Target, an anti-sigma factor antagonist from Amycolatopsis: MNTPFPAVSVPAELTITTTDHEGARVLTPVGDLDAATAHVFAEALTDAVELGRPVVADLSRVEFLGCAGIRALFTAHDRAVSFTVVCDGARSLRRCLDVTGASAMVAVHPTLSRALAAAVAS

Starting binder, a nanobody: QVQLVESGGGLVQAGGSLRLSCAASGITISNYVLAWYRQDPGKQRALVARIVGDFYPKYDDSVKGRFTISRDNAKNTVHLQMNSLKPEDTAVYYCNAARRPEGISYWGQGTQVTVSS

Folding the sequences together gives this model.
């Protein structure tokens, strides 16, 4: 049976790299943060937040950010000691964070180095 | 000049309903965290409800299921529908619009809600 869309081969197209950097836990998702993948990201964020250290979500390699992904950012923000997001200002994803109101709640920095400096200084 | 003007408060009997409205000028509300706070005499303002963009709103536990925060971007207004009101809901209610990372916060002058038994 042929479908017009690749519904079966697309789910779980999200990988997350977790690194420690200058006292902060950095999560770097690669791929799409949507309804099908957001739970993976939310679980990784929950694990990071429970360490009691600053958490940085580096969205530089995220291709799509849906409502479920943004909810995961809000949950992390509510629970973390310090939570910041990396997204370059030239990206359409940054506009998404702005028009959805996410950047009114969560600090967004254009580079990882700036996000780390802000996170560690807290 | 930014202004937030609340309306819809008043005196209502327990079990009744009120709809608070907050009209914003000088800002576009879609770019802000929108919230309703309450203040009891001698206490700090306490969050009642907030909404960020089109995401699920957050409520204080005491009002879950009874209050609904909503926004109308076209009219640049935010609302608080208050159902099943109790005497303990009596307070001054404030509309708030904030950009938290920048430390920007705007407040209305407040509207009194009084719930009689």
């Amino acid at each position: 049976m042929n479908t017009p869309f690749p519904a079966v081969s697309v789910p779980a197209e999200l990988t997350i790299t977790t690194t420690d950097h200058e006292g902060a836990r950095v999560l770097t998702p690669v791929g799409d943060l949507d309804a099908a993948t957001a739970h993976v990201f939310a679980e990784a964020l929950t694990d990071a937040v429970e360490l009691g250290r600053p958490v940085v979500a580096d969205l530089s390699r995220v291709e799509f950010l849906g409502c479920a992904g943004i909810r995961a950012l809000f949950t992390a923000h509510d629970r973390a000691v310090s939570f910041t997001v990396v997204c370059d200002g030239a990206r359409s994803l940054r506009r998404c964070l702005d028009v959805t109101g996410a950047s009114a709640m969560v600090a967004v920095h254009p580079t990882l180095s700036r996000a780390l400096a802000a996170a560690v200084a807290s | 000049q930014v202004q937030l003007v609340e309306s819809g408060g008043g005196l209502v009997q327990a079990g009744g309903s009120l709809r608070l409205s907050c009209a914003a000028s000088g800002i576009t509300i879609s770019n802000y965290v929108l919230a309703w706070y309450r203040q009891d005499p001698g206490k700090q303002r306490a969050l009642v409800a907030r909404i960020v963009g089109d995401f699920y709103p957050k409520y204080d536990d005491s009002v879950k299921g009874r209050f609904t925060i909503s926004r109308d971007n076209a009219k640049n207004t935010v609302h608080l529908q208050m159902n099943s009101l109790k005497p303990e809901d009596t307070a001054v209610y404030y509309c708030n619009a904030a950009r938290r990372p920048e430390g920007i916060s705007y407040w209305g002058q407040g509207t009194q809600v009084t719930v009689s038994s």

The site was a largely helical surface with adjoining loops. The binder's CDR2 lay against target C67, I70, R71, F74, D78, T100 and G101, while CDR1 and CDR3 met the stretch from target S103 to A107. Residues are numbered sequentially along each chain, not by an antibody scheme. All structures and outcomes here came from a prediction model, not from measurement, and real binding may differ.

## Mutant 1: position 33

The first mutation was V to K at position 33 in CDR1, where the valine packed against target A104 and M105. It is best thought of as a large downgrade to predicted binding. The model could no longer place the binder reliably. A long, charged side chain probably suited neither the space nor its nonpolar lining.

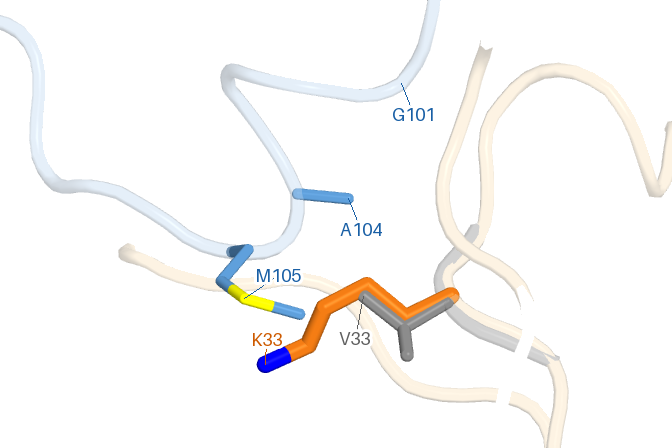
V to K at position 33, laid onto the earlier pose near target G101, A104 and M105, with the old side chain gray, the new one orange and target residues blue. Dashes in these pictures mark polar contacts in a single prediction; the text goes by what most predictions agree on, which may be fewer bonds.

## Mutant 2: position 99

In CDR3, R99 rested on target A104 and hydrogen-bonded to the backbone of target S103. Following R to T at position 99, the modelled complex was much less stable. No dependable pose emerged. Threonine was probably too short to reach the surface that arginine had covered.

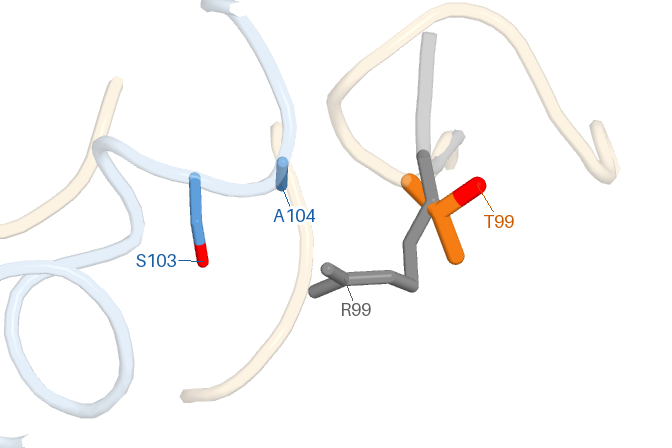
R to T at position 99, laid onto the earlier pose beside target S103 and A104.

## Mutant 3: position 98

Binder A98, also in CDR3, only grazed target A104. Changing A to N at position 98 made predicted binding weaker, and the docking became uncertain. So little contact could not explain the loss, but a larger, polar side chain may have disturbed the loop itself.

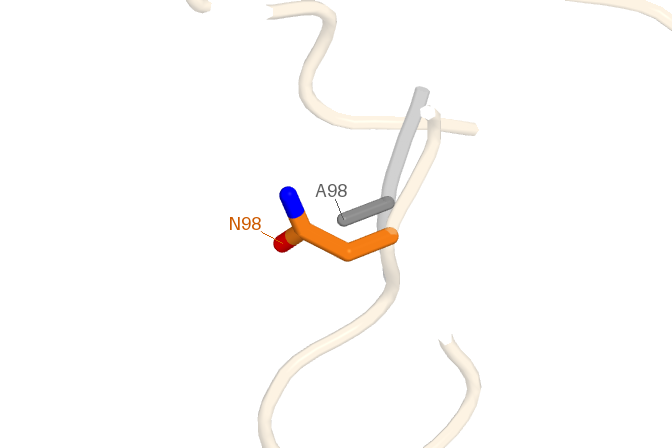
A to N at position 98, with no target residue near enough to draw.

## Mutant 4: position 99

Next came R to N at position 99, again replacing the arginine that touched target S103 and A104. From what the model said, this likely diminished binding. The binder's placement was unresolved. Asparagine can donate hydrogen bonds, but like threonine it presumably lacked the reach.

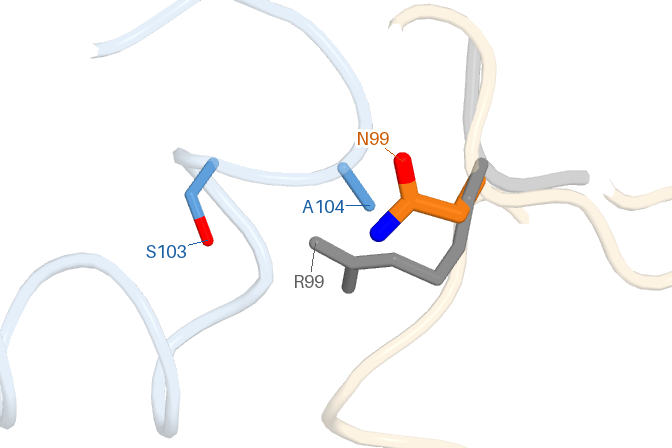
R to N at position 99, beside target S103 and A104.

## Mutant 5: position 32

Y to F at position 32 removed the hydroxyl from a CDR1 residue that brushed target A104. The effect on predicted binding was about neutral. The new ring made the same light contact, and binder Y56 picked up packing against target F74. The hydroxyl apparently contributed little, and the starting design remained the running best.

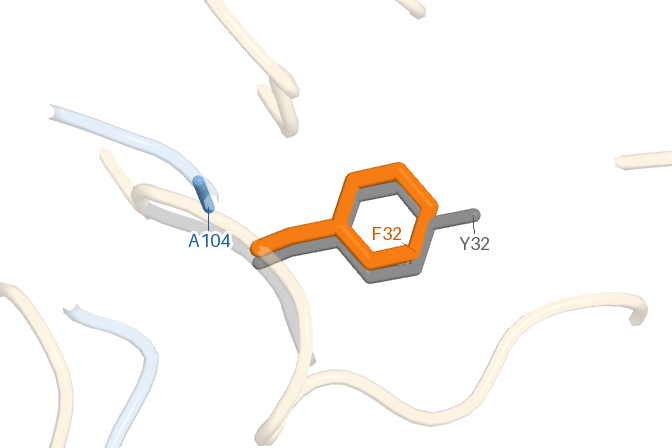
Y to F at position 32, beside target A104.

## Mutant 6: position 102

Binder E102 in CDR3 had only a glancing contact with target S103. E to N at position 102, compared with the running best, produced far looser predicted binding. The model settled on no convincing arrangement. The contacts did not explain this, though the glutamate's charge or length may have helped shape the loop.

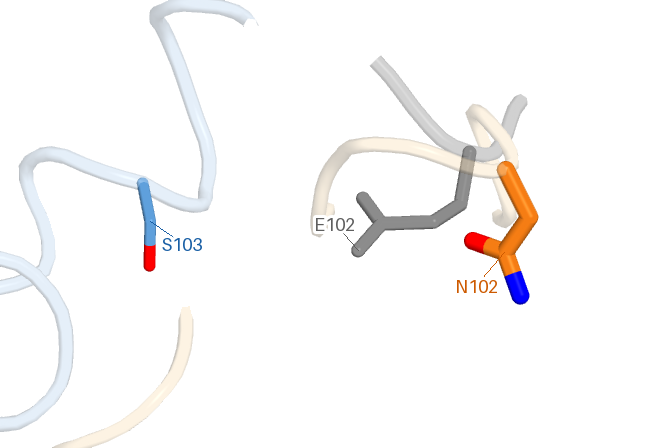
E to N at position 102, laid onto the earlier pose beside target S103.

## Mutant 7: position 101

P to I at position 101 replaced a CDR3 proline that nestled against target A104, M105, V106 and A107. This amounted to a major downgrade in predicted binding, with no trustworthy pose. Isoleucine is also nonpolar, so the missing feature was probably proline's compact ring or the restraint it places on the backbone.

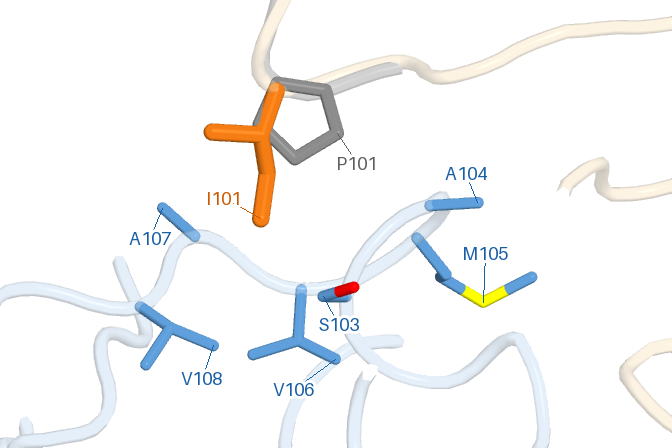
P to I at position 101, laid onto the earlier pose along target S103 to V108.

## Mutant 8: position 98

Binder A98, at the fringe of target A104, was mutated again. Following A to Q at position 98, the complex was predicted to be less stable. Its geometry was again in doubt. Both amides had now fared worse than alanine, suggesting that this spot needed a small or nonpolar residue.

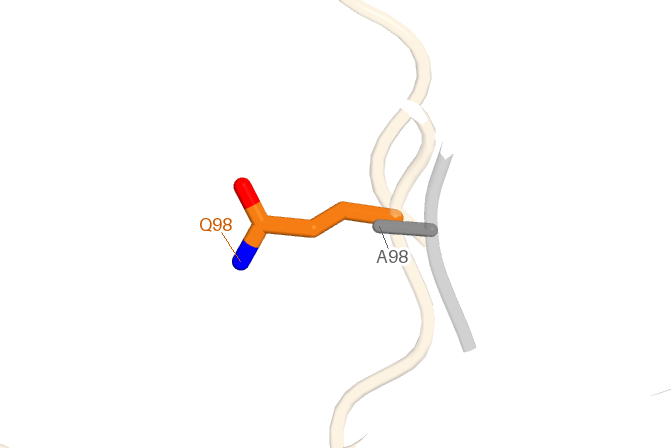
A to Q at position 98, with no target residue within drawing range.

## Mutant 9: position 57

Binder P57 in CDR2 had no lasting contact with the target. Changing P to I at position 57 made predicted binding stronger, and this mutant became the running best.

The isoleucine made no steady contact either, but its neighbors shifted. Binder Y56 gained packing on target F74 and a hydrogen bond to target D78, and the backbone of binder D54 hydrogen-bonded to target R71. Binder R50 lost its salt bridge to D78. Removing the proline probably freed CDR2 to settle differently against the target.

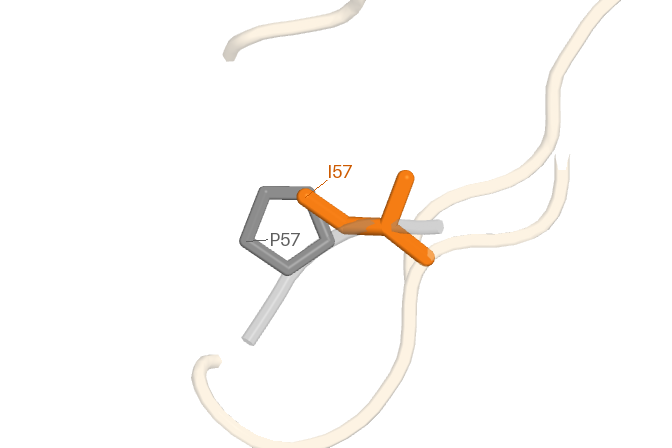
P to I at position 57, with no target residue close enough to show.

## Mutant 10: position 100

With I57 carried forward, the next mutation was R to F at position 100 in CDR3, where the arginine's backbone hydrogen-bonded to that of target A104. By the model's account, this likely diminished binding.

The phenylalanine kept that bond and packed on target H77 and M105, and binder R50 regained its salt bridge to target D78. However, R50 left target M105, and hydrogen bonds were lost from binder D54 to target R71 and from binder R99 to target S103. Those losses may have outweighed the new packing.

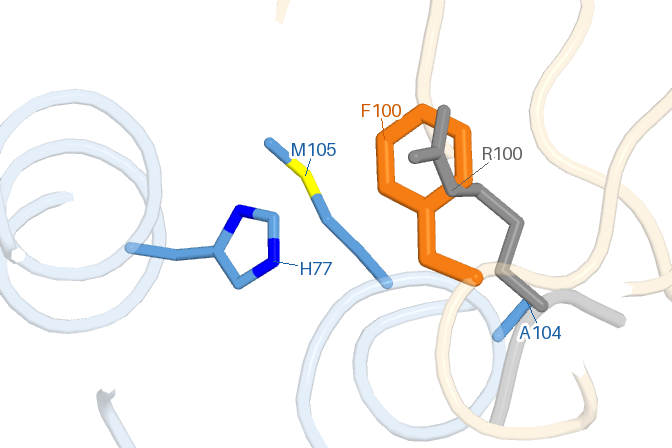
R to F at position 100, beside target H77, A104 and M105.

## Mutant 11: position 56

In the running best, binder Y56 packed on target F74, D78 and M105 and hydrogen-bonded to D78. The effect of Y to F at position 56 on predicted binding was positive, and the mutation was kept alongside I57.

The ring now lay against target C67, I70, R71 and F74, while binder R50 and K58 both formed salt bridges with D78. Binder F55 gave up C67 and I70, and the bond from binder D54 to R71 disappeared. Without its hydroxyl, the ring probably preferred this largely hydrophobic patch, leaving the acidic D78 to positively charged partners.

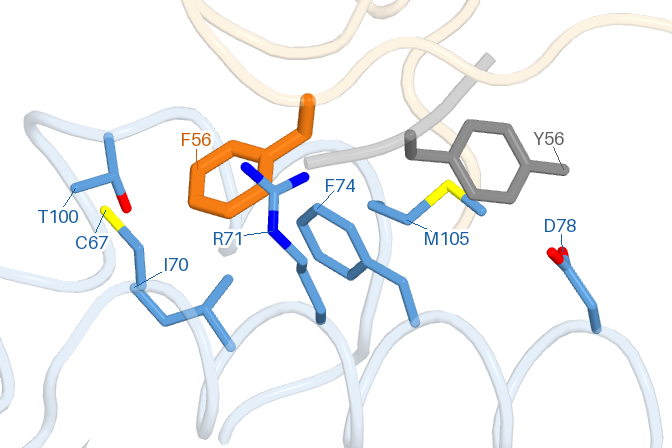
Y to F at position 56, among target C67, I70, R71, F74, D78, T100 and M105.

## Mutant 12: position 33

Binder V33 still packed on target A104 and M105. V to L at position 33, set against the running best, produced much looser modelled binding. Leucine kept M105 but lost A104, and binder V52 also came away from M105. Since lysine had fared badly too, the space seemed to fit valine closely, and being hydrophobic was not enough.

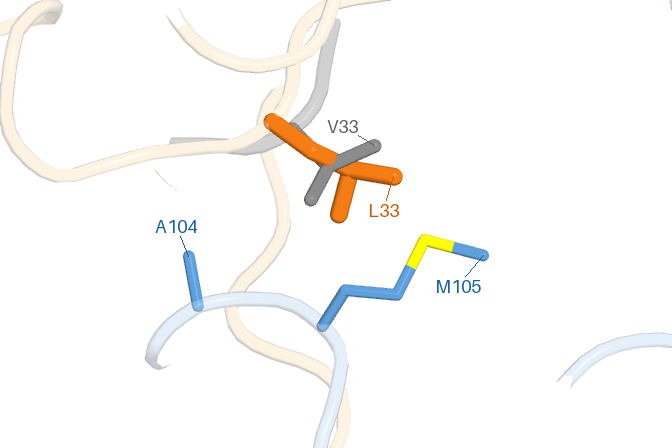
V to L at position 33, beside target A104 and M105.

## Mutant 13: position 53

G to S at position 53 added a side chain where CDR2 skimmed target T100 and G101. This counted as a steep downgrade to predicted binding. Serine packed on T100 and hydrogen-bonded to its backbone, so the contacts alone did not explain the result. The loop may have needed a backbone conformation that only glycine adopts easily.

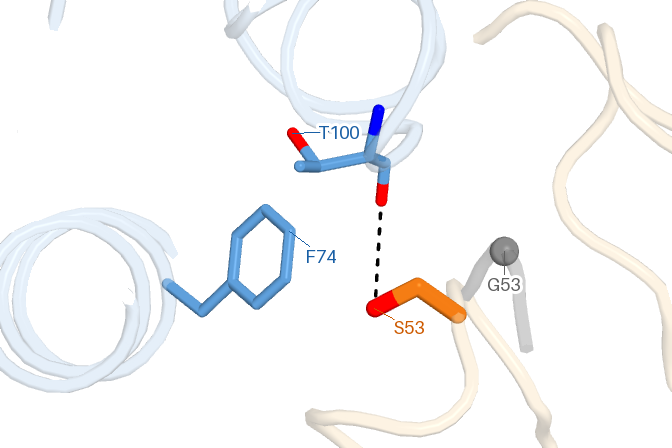
G to S at position 53, near target F74 and T100.

## Mutant 14: position 53

The same glycine, in light contact with target T100 and G101, was replaced again. Following G to R at position 53, the computed complex was far less stable. Arginine hydrogen-bonded to the backbone of target D98, and both it and binder F55 packed on T100, but binder V52 lost target M105. Small and large replacements had both added contacts yet fared poorly, pointing to a need for glycine itself.

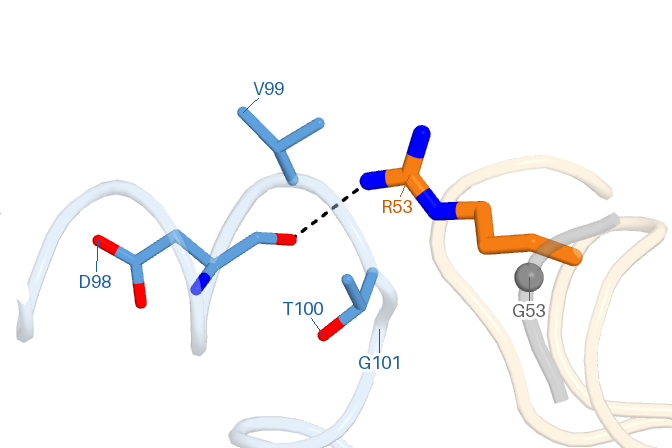
G to R at position 53, beside target D98, V99, T100 and G101.

## Mutant 15: position 55

By this stage, binder F55 in CDR2 made only marginal contact with target R71. Changing F to I at position 55 made predicted binding much weaker. Isoleucine packed on target C67, while binder V52 lost its contact with target M105. The aromatic ring may have supported the arrangement of CDR2 more than its own contact suggested.

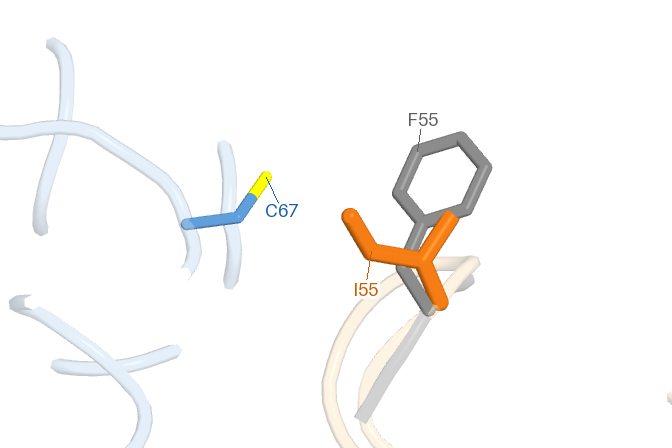
F to I at position 55, beside target C67.

## Mutant 16: position 99

R to A at position 99 trimmed an arginine whose only steady contact was now packing on target A104. According to the model, this likely diminished binding sharply. No reliable pose remained. All three shorter replacements had lost ground, this one with no steady bond to target S103 at stake, so arginine's length or charge probably mattered beyond that bond.

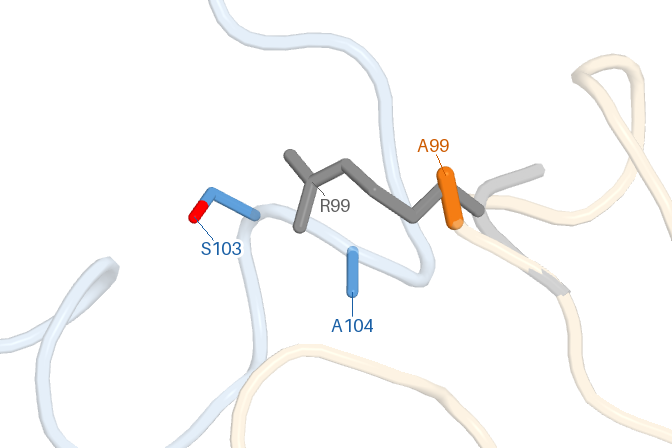
R to A at position 99, laid onto the earlier pose beside target S103 and A104.

## Mutant 17: position 100

R to F at position 100 was tried again, now with F56 present. Here the arginine packed on target M105 and shared a backbone hydrogen bond with target A104. The effect on predicted binding was positive, and the mutant became the running best.

Phenylalanine kept both interactions and added packing on target H77, this time with no losses elsewhere. The background differed from that of mutant 10 only at position 56. F56 had probably set the interface in an arrangement that could accept the new ring without sacrifice.

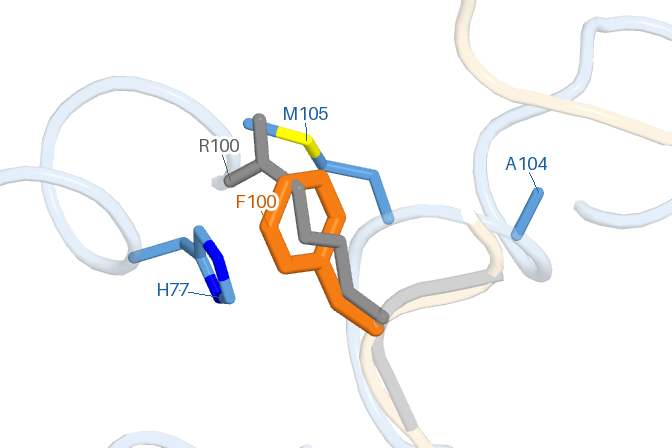
R to F at position 100 in the F56 background, beside target H77, A104 and M105.

## The final design

The best design overall combined Y to F at position 56, P to I at position 57 and R to F at position 100. It was predicted to bind far better than the starting nanobody, with a confidently modelled interface.

Final sequence: QVQLVESGGGLVQAGGSLRLSCAASGITISNYVLAWYRQDPGKQRALVARIVGDFFIKYDDSVKGRFTISRDNAKNTVHLQMNSLKPEDTAVYYCNAARFPEGISYWGQGTQVTVSS

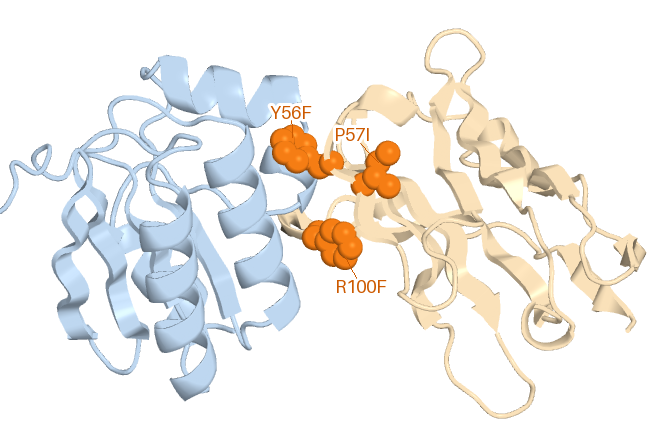
The whole final complex, with the target pale blue, the binder pale orange and the side chains that differ from the start as orange spheres.

## What this target wants

The predictions favored hydrophobic packing on two neighboring patches. Target C67, I70, R71 and F74 took a phenylalanine at binder position 56, with binder V52 covering target F74, G101 and M105. Target A104 to A107 took closely fitting partners: valine at binder position 33, the long arginine at 99 and proline at 101. A phenylalanine at binder position 100 bridged target H77 and M105, but was favored only alongside F56. The main polar anchors were the backbone hydrogen bond from that position to target A104 and the salt bridges from binder R50 and K58 to target D78.

Binder residues with little or no contact also counted. The predictions favored isoleucine over proline at 57, and keeping G53, F55, A98 and E102, while position 32 accepted either tyrosine or phenylalanine. They argued against enlarging positions 33 or 98, shortening 99, replacing the proline at 101, or giving position 53 a side chain, even one that added a hydrogen bond.